# Minibinder edits against a bacterial DUF1499 protein

The target was a bacterial DUF1499 domain-containing protein.

Target sequence: MVSEAPGKLTPCPDTPNCVSSLAGDKNHFIEPISYEGEKAVAQHELLGVLNSFNRVRIVEIEEDYIHAEFVSFIFRFVDDVEFYFDNAKKLIQVRSASRTGYSDLGVNRRRIEEIRKQFDQKEQPS

Starting binder: MELVPLSIYDENGNLLDVKEIKKYYDFDDAFEIVAKRFGLDPVEVLKADEKYIKALFYSEESDRYFVISVDLETLDAKLYKYKN

Modelled complex:
Amino acid sequence: MVSEAPGKLTPCPDTPNCVSSLAGDKNHFIEPISYEGEKAVAQHELLGVLNSFNRVRIVEIEEDYIHAEFVSFIFRFVDDVEFYFDNAKKLIQVRSASRTGYSDLGVNRRRIEEIRKQFDQKEQPS
Amino acid sequence: MELVPLSIYDENGNLLDVKEIKKYYDFDDAFEIVAKRFGLDPVEVLKADEKYIKALFYSEESDRYFVISVDLETLDAKLYKYKN
């Protein structure tokens, strides 16, 4: 049985304001986040990282999925940041995208990189 | 969790204040810190490119408009009265 792509992580549009670990092209691609151990522990740790950011709202939490909104202070629009836990591979697939606007000035990529950095600092040895 | 300085200058290069900002890549935090420090409300973005973002702000206290400009490389900020 072949695992399907996560249904909640839709492909990036052809705009420069989206990054995804499921993207096939380098302009939208970003590395997934690796974890070890139990999915529930990794999810708890990720939620802690997300709540440390300013202007974040956790919109939805499901067994394998988290959706957060980040609200821009000066642009007054919302970025959607989504996480899908592929427990078989111990990977968190990610998507970070602006709802509107022409360019995100690299914000979505930098946000995911900072989230990974803080999450990896909490990583447990295997 | 690492804190770095956010230096705030006037248009002539005089230092107005220094705040601390978390070292992560969200230039919105710099704008929010400066706006809070000086009692300013966001109005609109005036210019944005890879080097800096300029945005218009309003002061209820002085009934005046100000510009905050943030350098995206350094996160240094400039604050000055809005007038061409």

All structures, and every rise, fall or lack of change in affinity, were computed rather than measured.

## Helix 1 and its neighboring strands

Round 1 combined A35S in the binder's helix 1 with V45E in strand 3. A35 had packed against target F73, and V45 against target I74 and F75. Predicted affinity was lower. The variant had no reliable pose, perhaps because both edits brought polar groups to a hydrophobic patch.

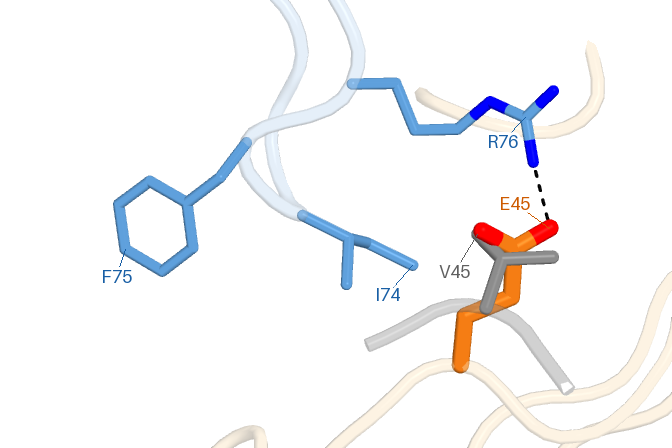
V45E near target I74, F75 and R76, with the old side chain gray, the new one orange and target residues blue. Dashes in these pictures mark polar contacts in a single prediction; some don't hold up in repeat predictions, and the text doesn't count them.

Round 2 tested Y25N and D28G. Loop residue Y25 had rested on target R110, while D28 in helix 1 hydrogen-bonded to target S72 and the backbone of F73 and I74. Predicted affinity fell sharply, and no convincing pose emerged. Glycine cannot supply those side-chain bonds and tends to loosen helices, though Y25N may also have contributed.

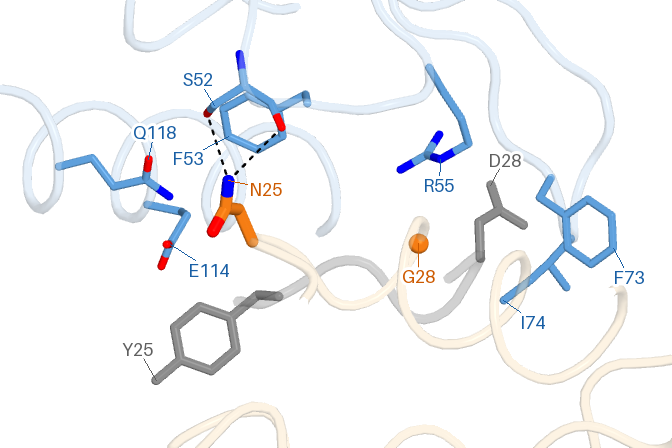
D28G and Y25N with target F53, R55, F73, I74 and E114.

Round 3 paired V45E, at the contact with target I74 and F75, with I53V in strand 4, where isoleucine had touched target L105. Predicted affinity was higher, and this became the running best. Both new residues packed on target F75, and binder D26 gained a salt bridge to target R110. Glutamate's methylene groups can lie against a ring, so round 1's loss may have owed more to A35S.

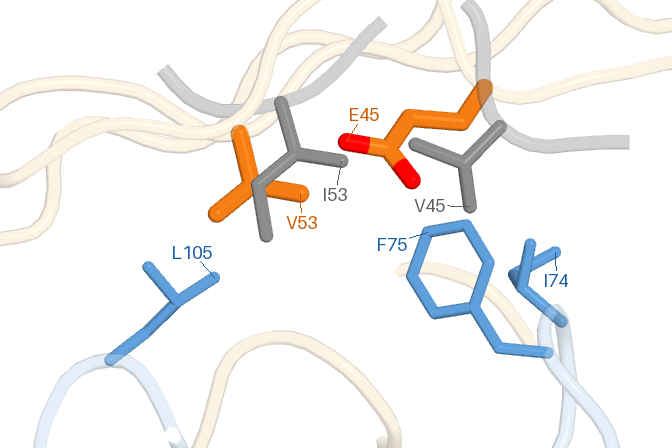
I53V and V45E beside target I74, F75 and L105.

Round 4 made F27S and E32R in helix 1. F27 had packed against target F75, L105 and V107, and E32 had formed a salt bridge with target R55 while touching F73. The result was a much lower predicted affinity. The pose was uncertain, plausibly because serine gave up hydrophobic bulk and arginine faced another positive charge.

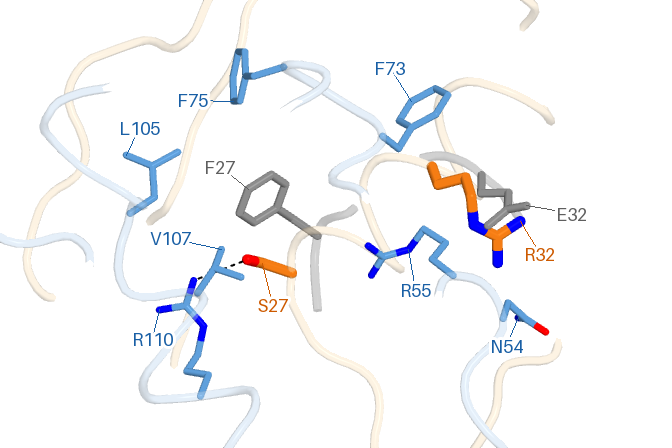
E32R and F27S with target R55, F73, F75, L105 and V107.

## Strands 2 and 4

Round 5 introduced I21V in strand 2 and Y52E in strand 4, where neither residue had consistently touched the target. Predicted affinity rose, and both edits were kept. The new side chains also stayed clear of the target, although binder L72 now packed on target L105. Any benefit was presumably indirect.

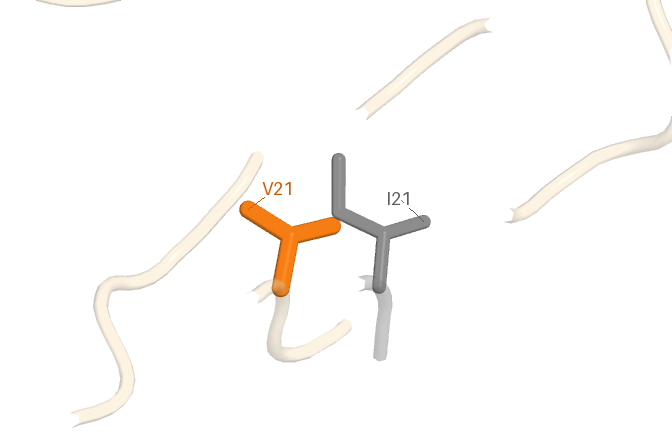
I21V, with no target residue close enough to draw.

Round 6 tried K23Q and V53M. Loop residue K23 had sat near the like charge of target K117, and V53 had grazed target L105. Predicted affinity was lower than for the running best. Q23 made no lasting contact, M53 still only brushed target L105, and binder F27 lost its packing there. That loss may have outweighed any relief from repulsion.

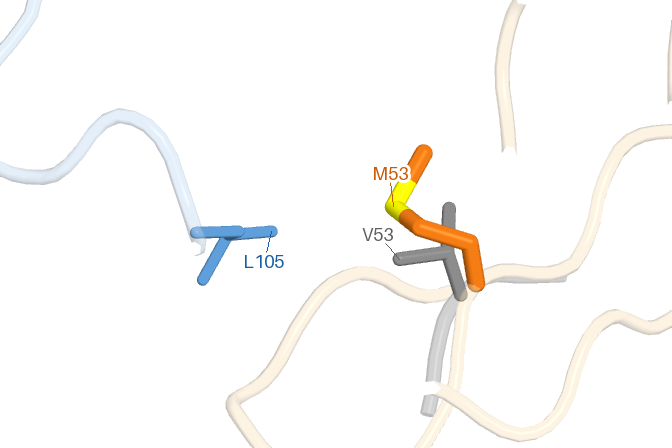
V53M beside target L105.

## Contacts around the target's arginines

Round 7 combined E32S with L75I in strand 6. E32 had bonded to target N54 and R55 and packed on F73, while binder L75 lay against target R110. Predicted affinity dropped steeply. No dependable pose was found, but short, uncharged serine could not have preserved the salt bridge.

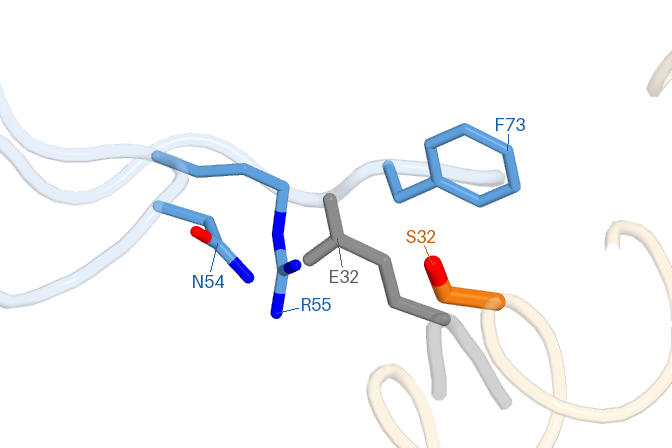
E32S near target N54, R55 and F73.

In round 8, D26I and F27K altered the start of helix 1. D26 had touched target V107 and formed a salt bridge with R110, and F27 had covered target L105 and V107. This pair had a far lower predicted affinity. Its placement was unresolved, and lysine probably suited a hydrophobic surface near an arginine poorly.

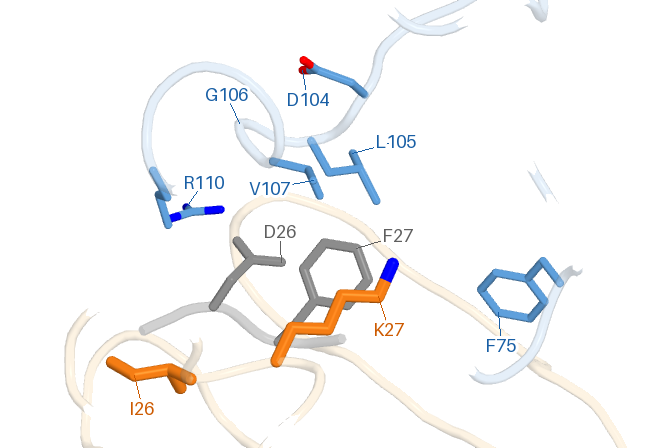
F27K and D26I, overlaid on the earlier pose, with target L105, V107 and R110.

Round 9 made D26P, K51E, S62E and R64Q. Of the old residues, only D26 had steadily engaged the target, at V107 and R110. Predicted affinity was much higher, and all four edits entered the running best. The pose shifted: P26 only skimmed target R110, binder M1 packed on target F53 and E114, and binder E2 formed a backbone hydrogen bond with target E114. The other three edited positions stayed out of contact. Proline can stabilize the start of a helix, and the added negative charge may have suited the nearby target arginines, but neither effect was isolated.

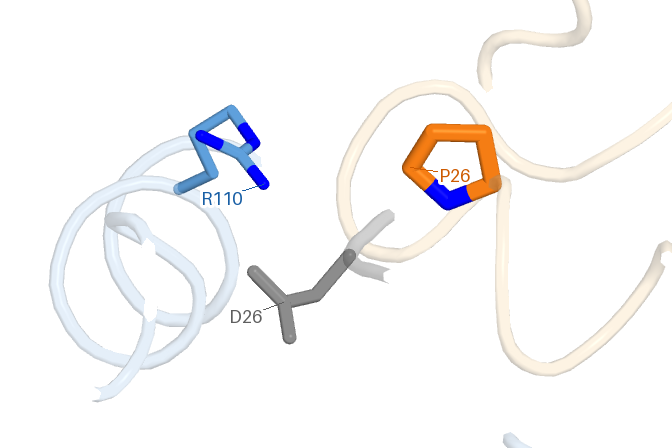
D26P beside target R110, with the old binder overlaid on the new pose.

Round 10 tested F27H and E50Y. F27 had packed on target L105 and V107, and loop residue E50 had just reached target L105. Predicted affinity was essentially unchanged, so neither edit was kept. H27 touched its partners only lightly, Y50 packed on target L105, and binder D28 lost its bond to the target's I74 backbone. The tyrosine may have offset these losses.

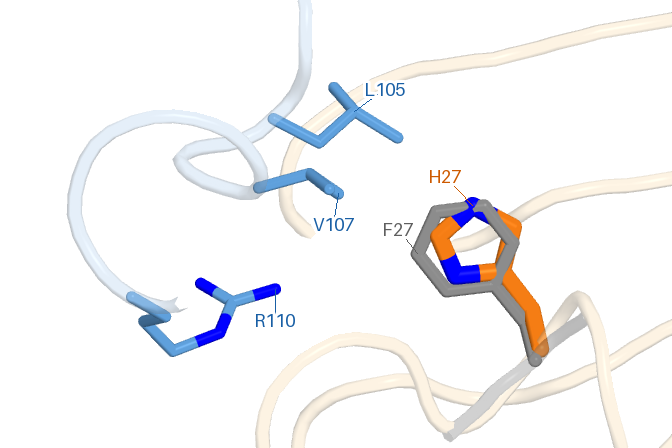
F27H with target L105, V107 and R110.

## Strand 3 and the target's aromatic loop

Round 11 paired K23E with E45V. K23 had brushed target R110, and E45 had packed on target F75. Predicted affinity was far lower. E23 still brushed target R110 and V45 contacted target I74 and F75, but binder E2 lost its bond to target E114, and binder Y24 left target V107. Those distant losses may have mattered more than the added hydrophobic packing.

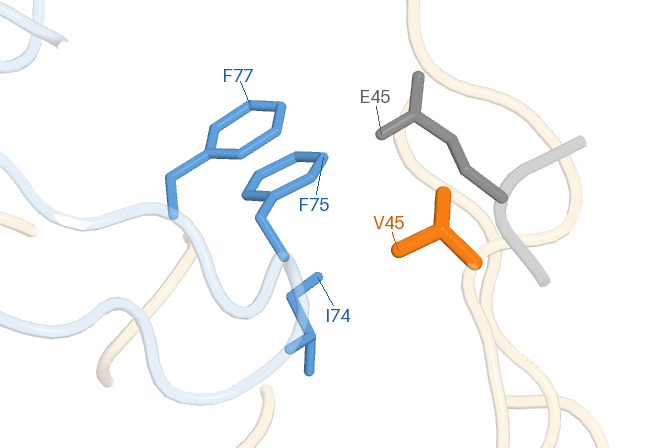
E45V near target I74, F75 and F77.

Round 12 combined F31Y in helix 1 with E44R, E45L and D49E in strand 3. F31 and E45 had packed on target I74 and F75 respectively, while E44 grazed target F75 and D49 target L105. A large fall in predicted affinity followed. Without a trustworthy pose, the added hydroxyl and the loss of negative charge were both possible causes.

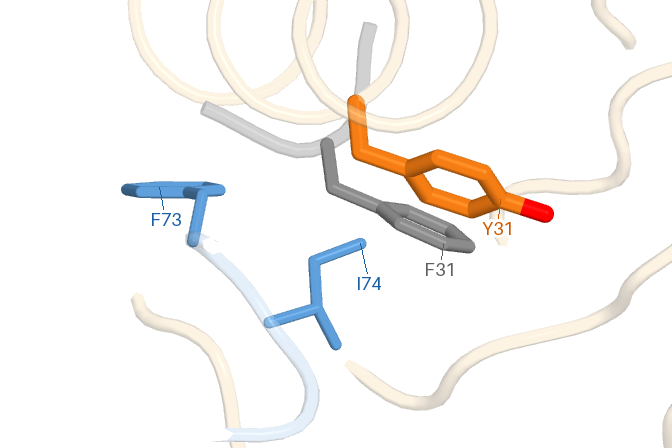
F31Y beside target F73 and I74.

Round 13 introduced F27Y, P42G, E45V and A48F. F27 had met target L105 and V107, P42 target I74 and F75, and E45 target F75, while A48 lightly touched target L105. Predicted affinity was much lower. The binder could not be placed confidently; glycine may have removed rigidity and packing, or the larger side chains may have crowded the interface.

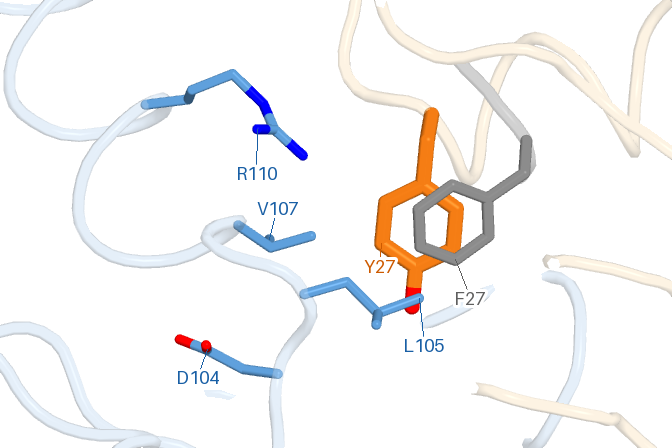
F27Y with target L105, V107 and R110.

Round 14 made F31L and E45K, at the contacts with target I74 and F75 respectively. Predicted affinity declined steeply, leaving no clear pose. Either the loss of the ring or the charge reversal could have been responsible.

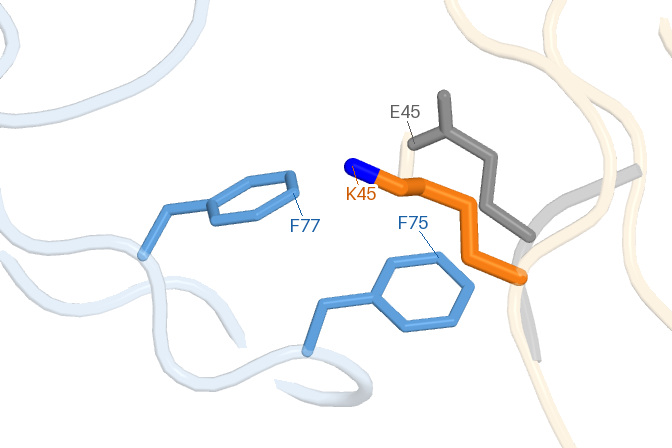
E45K near target F75 and F77.

Round 15 tested P42V and E45Y, replacing the proline against target I74 and F75 and the glutamate against F75. Predicted affinity came out lower. V42 kept both partners and Y45 reached target F77 as well as F75, so the contacts did not explain the decline.

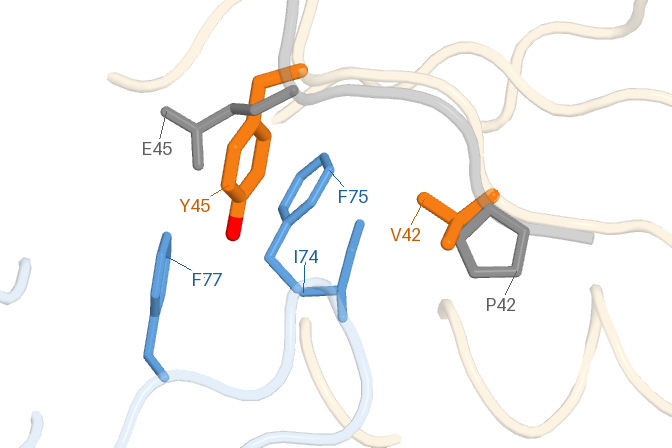
P42V and E45Y with target I74, F75 and F77.

Round 16 paired P42T, at the same proline contact, with E50Q at the edge of target L105. The variant's predicted affinity was lower. T42 only grazed target F73 and I74, Q50 brushed target S103 and L105, and binder Y24 lost target V107. Looser packing was a likely cause.

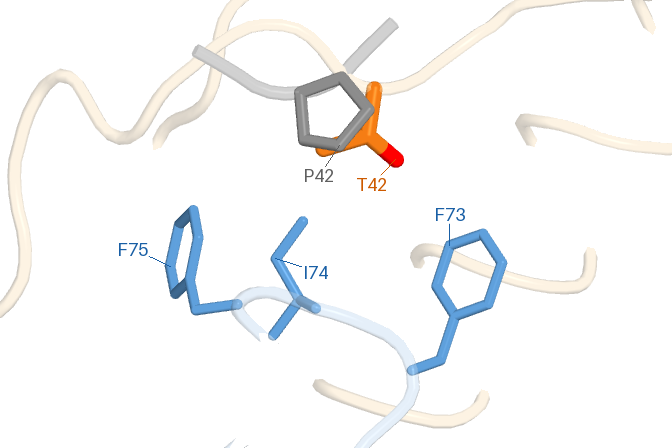
P42T beside target F73, I74 and F75.

## The middle of helix 1

Round 17 made F31K and L72A. F31 had packed on target I74, and binder L72, in a loop, had skimmed target L105. Predicted affinity fell far below that of the running best. The pose was indeterminate, possibly because a charge replaced a ring at a hydrophobic contact.

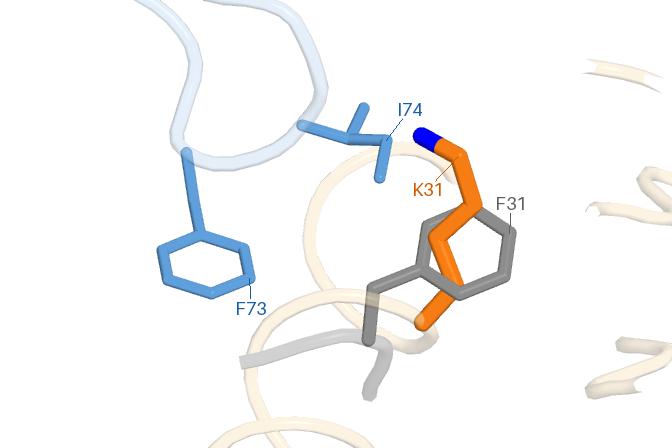
F31K, overlaid on the earlier pose, with target F73 and I74.

Round 18 combined E32M and D49M. E32 had formed a salt bridge with target R55 and packed on F73, while D49 had lightly touched target L105. Predicted affinity was far lower, with no reliable pose. Methionine could offer packing but no charge to pair with the arginine.

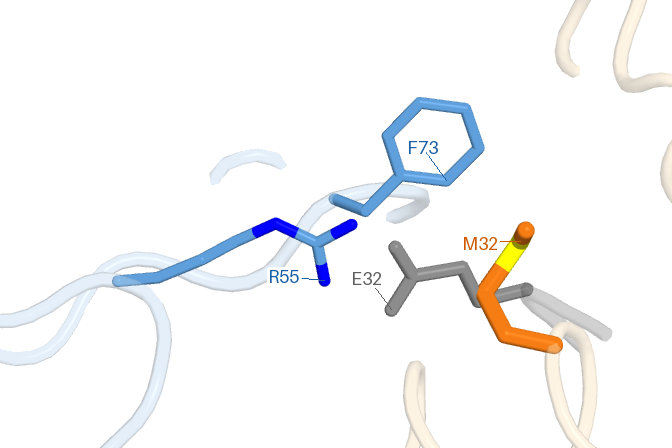
E32M near target R55 and F73.

## The interface as a whole

The best design came from round 9 and carried I21V, D26P, V45E, K51E, Y52E, I53V, S62E and R64Q. Its predicted affinity was much higher than at the start, and its interface was modelled with confidence.

Final binder: MELVPLSIYDENGNLLDVKEVKKYYPFDDAFEIVAKRFGLDPVEELKADEEEVKALFYSEEEDQYFVISVDLETLDAKLYKYKN

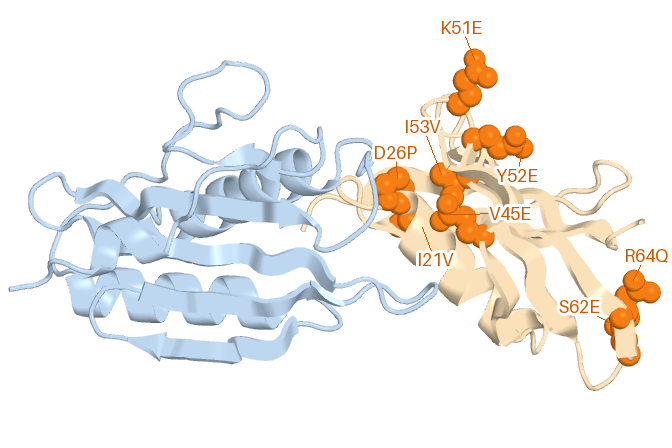
The final complex, with the target pale blue, the binder pale orange and side chains that differ from the start as orange spheres.

The predictions favor nonpolar packing around the target's F73–F75 loop, supplied by binder F31, A35, P42, A55 and F57. They also favor acidic side chains at binder positions 28 and 32, both pairing with target R55, with D28 additionally bonding to the loop's backbone. Glutamate at binder position 45 lay against target F75, and no variant replacing it improved, even with more packing.

On the neighboring surface, the predictions favor aromatic binder residues: F27 over target L105 and V107, Y25 against target S72 and V107, and Y24 against target F53, V107, R110 and R111. The best pose had proline at binder position 26 and the binder's N-terminus engaging target E114 and K117.

Edits to avoid, on these predictions, include removing the acids at binder positions 28 and 32, putting serine or lysine at 27, and replacing F31 or P42. Because edits always came in groups, these preferences remain inferences.